A phenylalanine on a helix stands out in this binding site, which lies on a virulence protein from Bacteroidales, or possibly one domain of it. Nearby isoleucines extend the ring into a hydrophobic patch, bordered by a mostly polar loop.

Target sequence: MSRGIITISETDAVTMPTAPVWMMQFEIADLFGVFSCNVRKAIRAIYKNNELNEADTMRYIRQPDGISYDVYNLELVIAIAFRICSKESALFRRFIINEISTTKRETPVTLFVSCGRSNNRWYS

Starting nanobody (VHH): QVQLVESGGGLVQPGGSLRLSCVASGFHFKSYEIYIYGWFRQAPGKEREGLSLILGGPNGLTSYSDSVKGRFTISRDNAKNTVYLQMNSLKPEDTAVYYCVAVLLGGSSLDLYWGQGTQVTVSS

All structures and all judgements of binding here come from computation rather than experiment. Numbering runs sequentially along each chain instead of following an antibody scheme, and every mutation is in the binder.

At the start, binder residues Leu53, Leu55, Leu61 and Ser63 surround that ring, the target's Phe82. Framework residues Phe40 and Trp114 lie against target Ile100, while CDR1 meets the target loop at Leu52 and Asn53.

The first trial puts phenylalanine in place of Ser31, aspartate in place of Leu53 and proline in place of Leu112. Ser31, in CDR1, grazes target Asn50; Leu53, in CDR2, rests on target Phe82 and Ile97; and Leu112, in CDR3, contacts target Ile100, Thr103 and Val109. The variant ranks worse than the start and cannot be placed reliably on the target. Burying a carboxylate among hydrophobic side chains is a plausible cause, though the trial isolates none of the mutations.

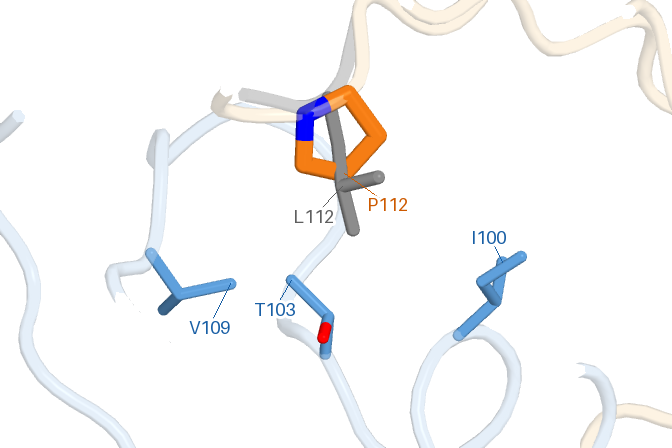
Proline (orange) in place of Leu112 (gray), laid onto the earlier pose, with target Ile100, Thr103 and Val109 (blue). Each close-up shows one of several predicted models, with close polar atoms joined by dashes; the text goes by what most predictions agree on, which may be fewer bonds.

The second trial has tyrosine in place of Leu53, the side chain lying on target Phe82 and Ile97. Computed binding goes down. No dependable pose emerges, so one can only infer that a larger ring with a polar tip suits this patch poorly.

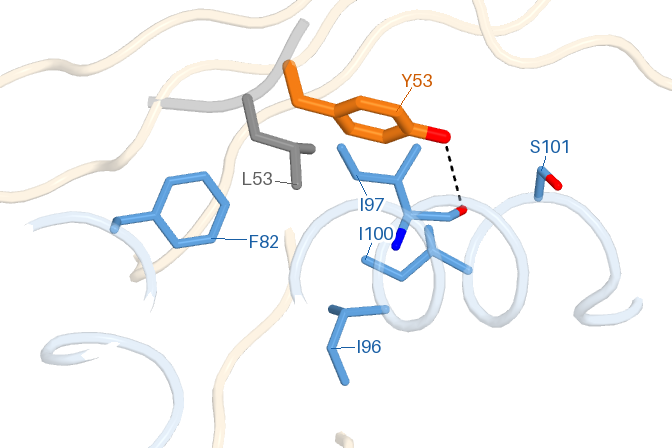
Tyrosine in place of Leu53, with target Phe82, Ile96, Ile97 and Ile100.

Next comes lysine in place of Tyr32, a CDR1 residue that leans on target Asn53. The ranking hardly moves, and the start remains the running best. Lysine finds no lasting partner, and the binder shifts, giving up contacts that include Leu53 with target Phe82. The contacts do not explain why this costs so little.

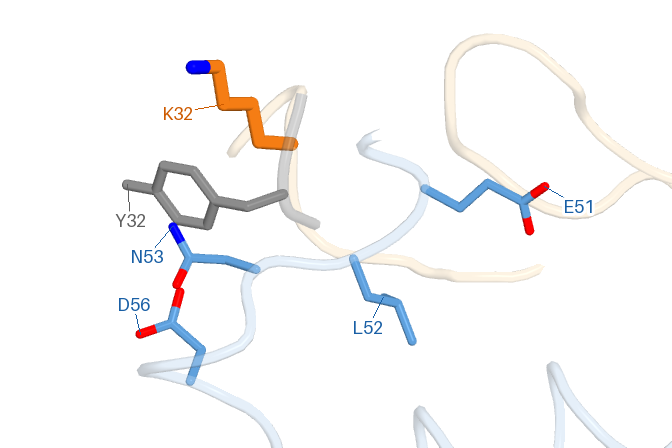
Lysine in place of Tyr32, with target Glu51, Leu52 and Asn53.

The fourth trial tests proline alone in place of Leu112, which touches target Ile100, Thr103 and Val109. The result is a predicted gain, and the variant becomes the running best. Proline keeps the contacts with Ile100 and Thr103 but lets go of Val109. In the adjusted pose, binder Tyr32 forms a backbone hydrogen bond with target Asn50, and binder Leu53 reaches target Ile96. Proline restricts the backbone and may steady CDR3 in a useful shape. The first trial's loss therefore probably came from one or both of its other mutations.

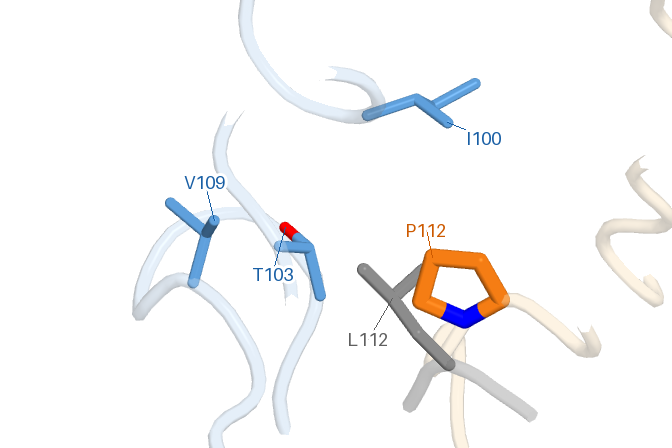
Proline in place of Leu112, with target Ile100, Thr103 and Val109.

With Pro112 carried forward, the fifth trial sets glutamine in place of Leu53, now nestled against target Phe82, Ile96 and Ile97. A large predicted loss follows, with no trustworthy pose. Glutamine is close to leucine in size, which suggests that polarity is the trouble: its amide would shed water without finding hydrogen-bond partners among these side chains.

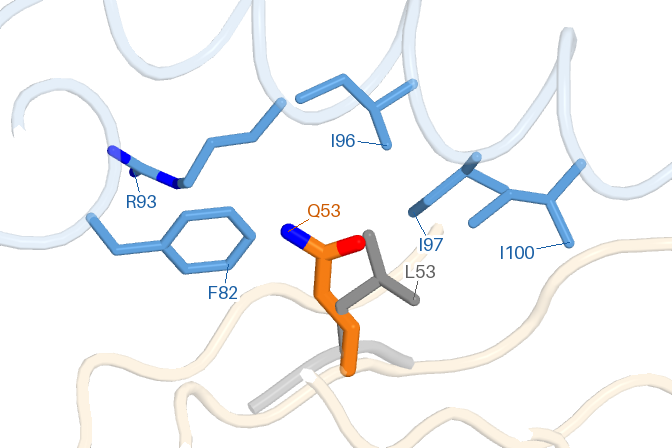
Glutamine in place of Leu53, laid onto the earlier pose, with target Phe82, Ile96 and Ile97.

The sixth trial introduces arginine in place of Pro58, a CDR2 residue whose backbone accepts a hydrogen bond from target Arg83. Computed binding goes up sharply, and Arg58 joins the running best. The arginine lies along target Asn50 and hydrogen-bonds to its backbone. As the binder resettles, its Asn59 meets target Glu51, although the bond from its Tyr32 to target Asn50 is lost. A long hydrogen-bond donor probably suits the loop's exposed carbonyls, and removing proline may also free CDR2 to adjust.

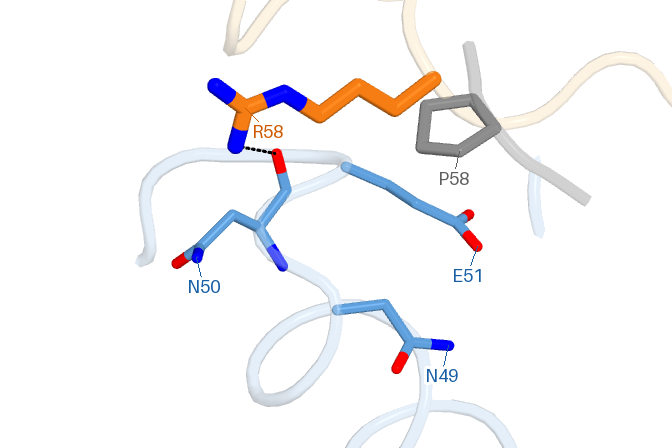
Arginine in place of Pro58, the old binder laid onto the new pose, with target Asn49, Asn50 and Glu51.

The seventh trial combines asparagine in place of Tyr32, leucine in place of Ile34 and serine in place of Gly107. Tyr32 covers target Asn50, Leu52 and Asn53. Ile34, also in CDR1, touches target Leu52 and Ala79 and bonds through its backbone to target Glu75. Gly107, in CDR3, shares a backbone hydrogen bond with target Val21. This variant ranks far worse. Asn32 and Leu34 make backbone bonds to the target's polar loop, but Ser107 loses Val21 and merely brushes target Glu75. Binder Arg58 and Asn59 also lose their packing against target Asn50 and Glu51, so the new bonds seem to come at the expense of better contacts.

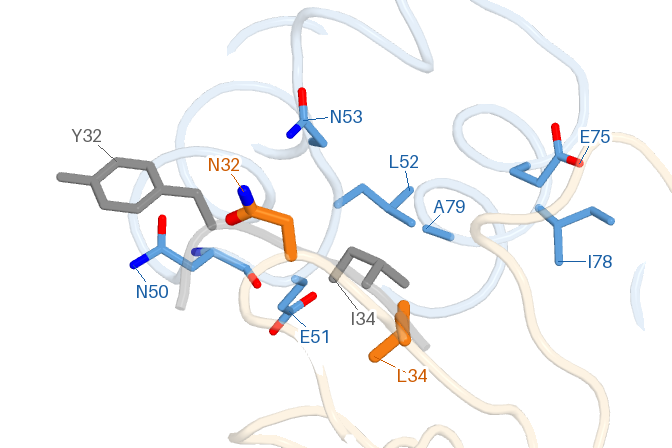
Asparagine in place of Tyr32 and leucine in place of Ile34, with target Asn50 to Asn53 and Glu75.

The eighth trial again has asparagine in place of Tyr32 and leucine in place of Ile34, now with asparagine in place of Asp111. The CDR1 pair starts from the same contacts, while Asp111, in CDR3, has no regular partner. The design ranks better, and all three mutations enter the running best. Asn32 keeps tyrosine's partners and adds a backbone bond to target Asn53. Leu34 retains its backbone bond and settles against target Glu75, Ile78 and Ala79, while Asn111 only skims target Arg105. The contrast with the preceding trial suggests that Ser107 hurts, that Asn111 helps, or both.

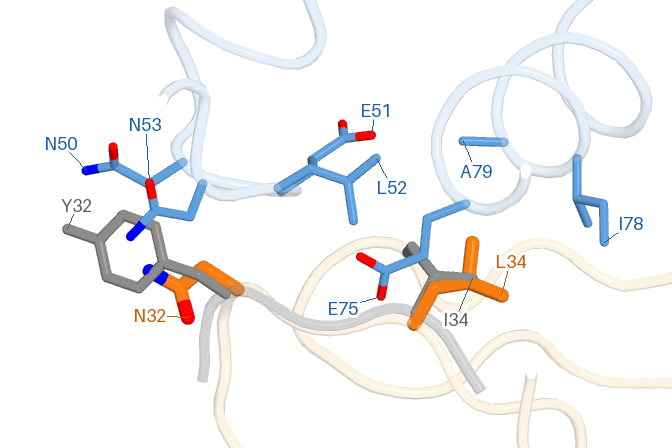
Asparagine in place of Tyr32 and leucine in place of Ile34, the old binder laid onto the new pose, with target Asn53, Glu75, Ile78 and Ala79.

The ninth trial brings valine in place of Leu53, threonine in place of Gly57 and proline in place of Leu104. Leu53 now spans target Phe82, Ile97 and Ile100; neither Gly57 in CDR2 nor Leu104 in CDR3 makes steady contact. The predicted loss is large. Valine falls short of Ile100, Thr57 meets target Glu51, and Pro104 stays unengaged. The pose changes, and CDR1 loses contacts with target Leu52, Asn53 and Ile78. Either the shorter valine or a proline-distorted CDR3 could contribute.

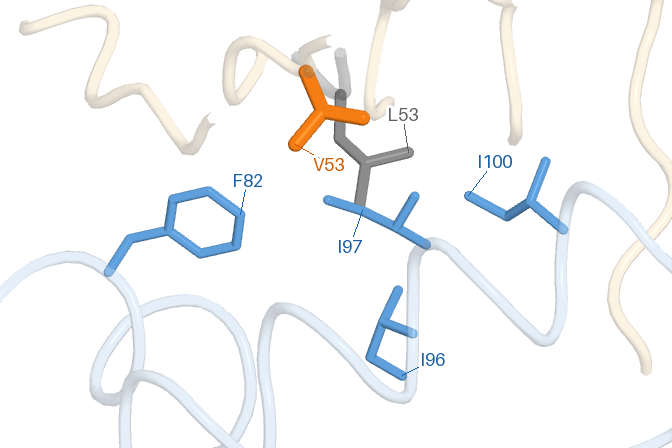
Valine in place of Leu53, with target Phe82, Ile97 and Ile100.

In the tenth trial, valine in place of Leu53 accompanies two CDR1 mutations, threonine in place of His28 and methionine in place of Glu33. Leu53 has the same hydrophobic partners, His28 has no steady contact, and Glu33 lightly touches target Glu51, Leu52 and Glu75. Computed binding goes down. Thr28 and Met33 engage no more than their predecessors, while valine again misses target Ile100, making it the likeliest cause, though unproven.

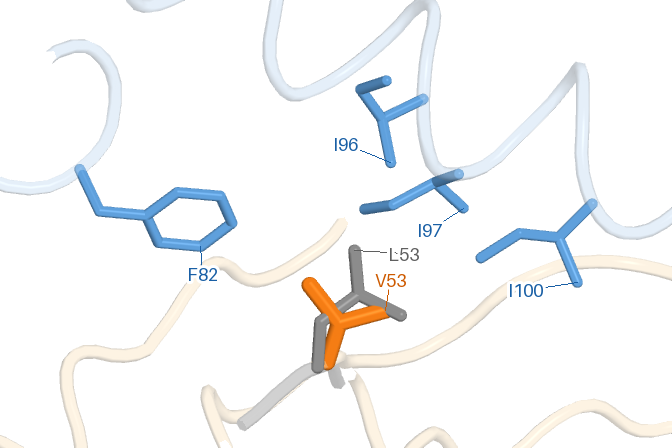
Valine in place of Leu53, beside target Phe82, Ile96, Ile97 and Ile100.

The eleventh trial uses proline in place of Leu61, valine in place of Leu105 and serine in place of Gly107. Leu61, in CDR2, sits on target Phe82 and Arg83; Leu105, in CDR3, meets target Glu75 and Ile78; and Gly107 bonds to target Val21. The combination ranks worse. Pro61 keeps only Phe82, Val105 adds target Leu74, and Ser107 preserves its bond while adding target Pro20. These additions may be outweighed by the loss of Arg83 and by a shift that loosens CDR1.

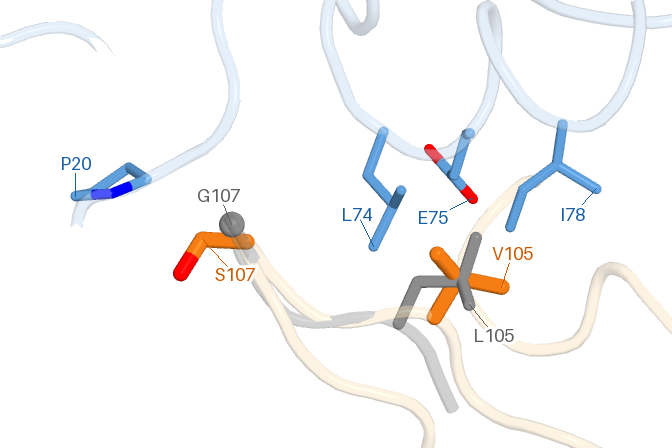
Valine in place of Leu105 and serine in place of Gly107, with target Pro20, Leu74, Glu75 and Ile78.

The twelfth trial isolates proline in place of Leu104, which has no persistent contact with the target. Computed binding goes down steeply. Proline has none either, but the binder moves: its Asn32 and Leu34 lose their backbone bonds to target Asn53 and Glu75, despite some new contacts nearby. Proline probably reshapes CDR3 and so displaces its neighbours, which could also account for much of the ninth trial's loss.

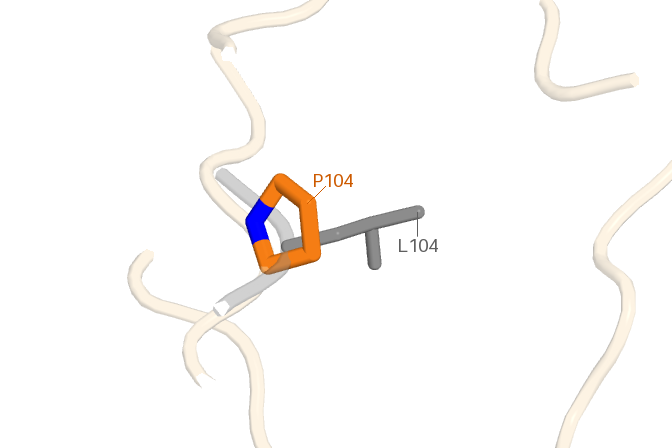
Proline in place of Leu104, the old binder laid onto the new pose, with no target residue near enough to draw.

The thirteenth trial takes threonine in place of His28, another residue without a steady target partner. There is essentially no predicted change, and the running best stands. Threonine is equally unengaged, and the lost packing of binder Asn32 on target Asn53 seems unimportant. This points to Val53 or Met33 as the source of the tenth trial's loss.

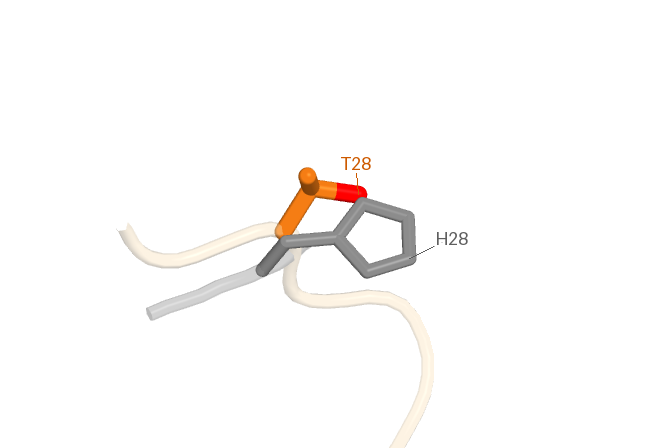
Threonine in place of His28, with no target residue near enough to draw.

The fourteenth trial joins proline in place of Leu61, proline in place of Leu104 and serine in place of Gly107. Leu61 contacts target Phe82 and Arg83, Leu104 has no regular partner, and Gly107 bonds to target Val21. The variant ranks far worse. Pro61 loses Arg83, neither new CDR3 residue holds the target, and binder Asn32 slips off target Leu52 and Asn53. Pro104 alone may be enough to explain this.

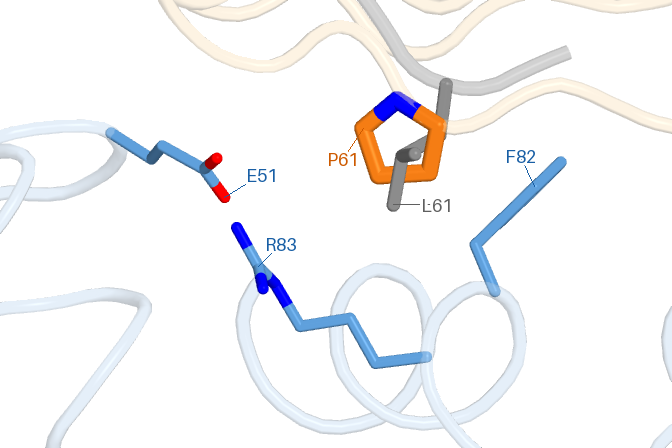
Proline in place of Leu61, with target Glu51, Phe82 and Arg83.

The fifteenth trial has valine in place of Leu53, threonine in place of Gly57 and serine in place of Gly107. Leu53 bridges target Phe82, Ile97 and Ile100, Gly57 lacks steady contact, and Gly107 pairs with target Val21. The outcome is a predicted loss. Thr57 picks up target Glu51, and Ser107 keeps its bond and adds target Pro20. However, valine once more leaves Ile100, and binder Arg58 comes off target Glu51, losses that may matter more than the additions.

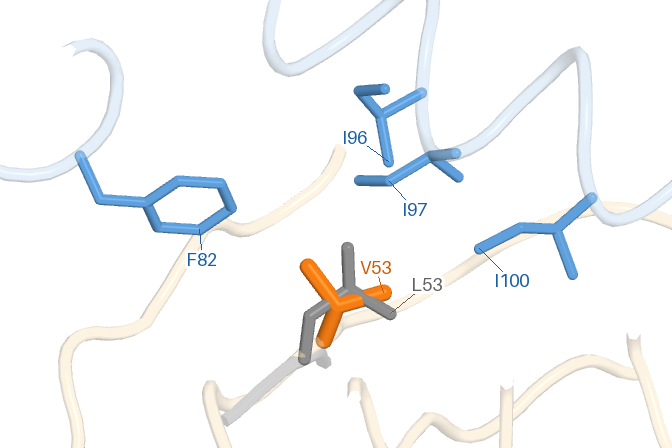
Valine in place of Leu53, among target Phe82, Ile96, Ile97 and Ile100.

The best design overall comes from the eighth trial and carries Asn32, Leu34, Arg58, Asn111 and Pro112. It ranks far better than the start, and its interface is predicted with confidence.

Final sequence: QVQLVESGGGLVQPGGSLRLSCVASGFHFKSNELYIYGWFRQAPGKEREGLSLILGGRNGLTSYSDSVKGRFTISRDNAKNTVYLQMNSLKPEDTAVYYCVAVLLGGSSLNPYWGQGTQVTVSS

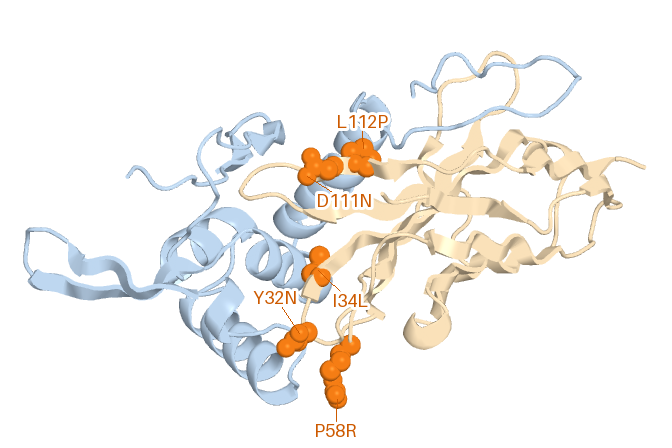
The final complex, with the target pale blue, the binder pale orange and the mutated side chains as orange spheres.

For this target, the predictions favor a hydrophobic centre, with binder Leu53, Leu55 and Leu61 around target Phe82, and binder Phe40, Val101, Val103 and Trp114 against target Ile100. Leucine is preferred at binder position 53: tyrosine and glutamine each lower computed binding, as do all the combinations containing aspartate or valine.

At the target's polar loop, the predictions favor hydrogen-bonding side chains, above all binder Arg58, which in the final model bonds to the backbone of target Asn49. Binder Asn32 and Asn59 engage the same loop, while binder Leu34 and Leu105 cover the target helix at Glu75 and Ile78.

In CDR3, backbone shape appears to matter alongside contact. Proline is favored at position 112 but best avoided at 104, even though that residue makes no steady contact. Glycine is the safer choice at 107 and leucine at CDR2 position 61, although the evidence against serine and proline there comes only from combined mutations.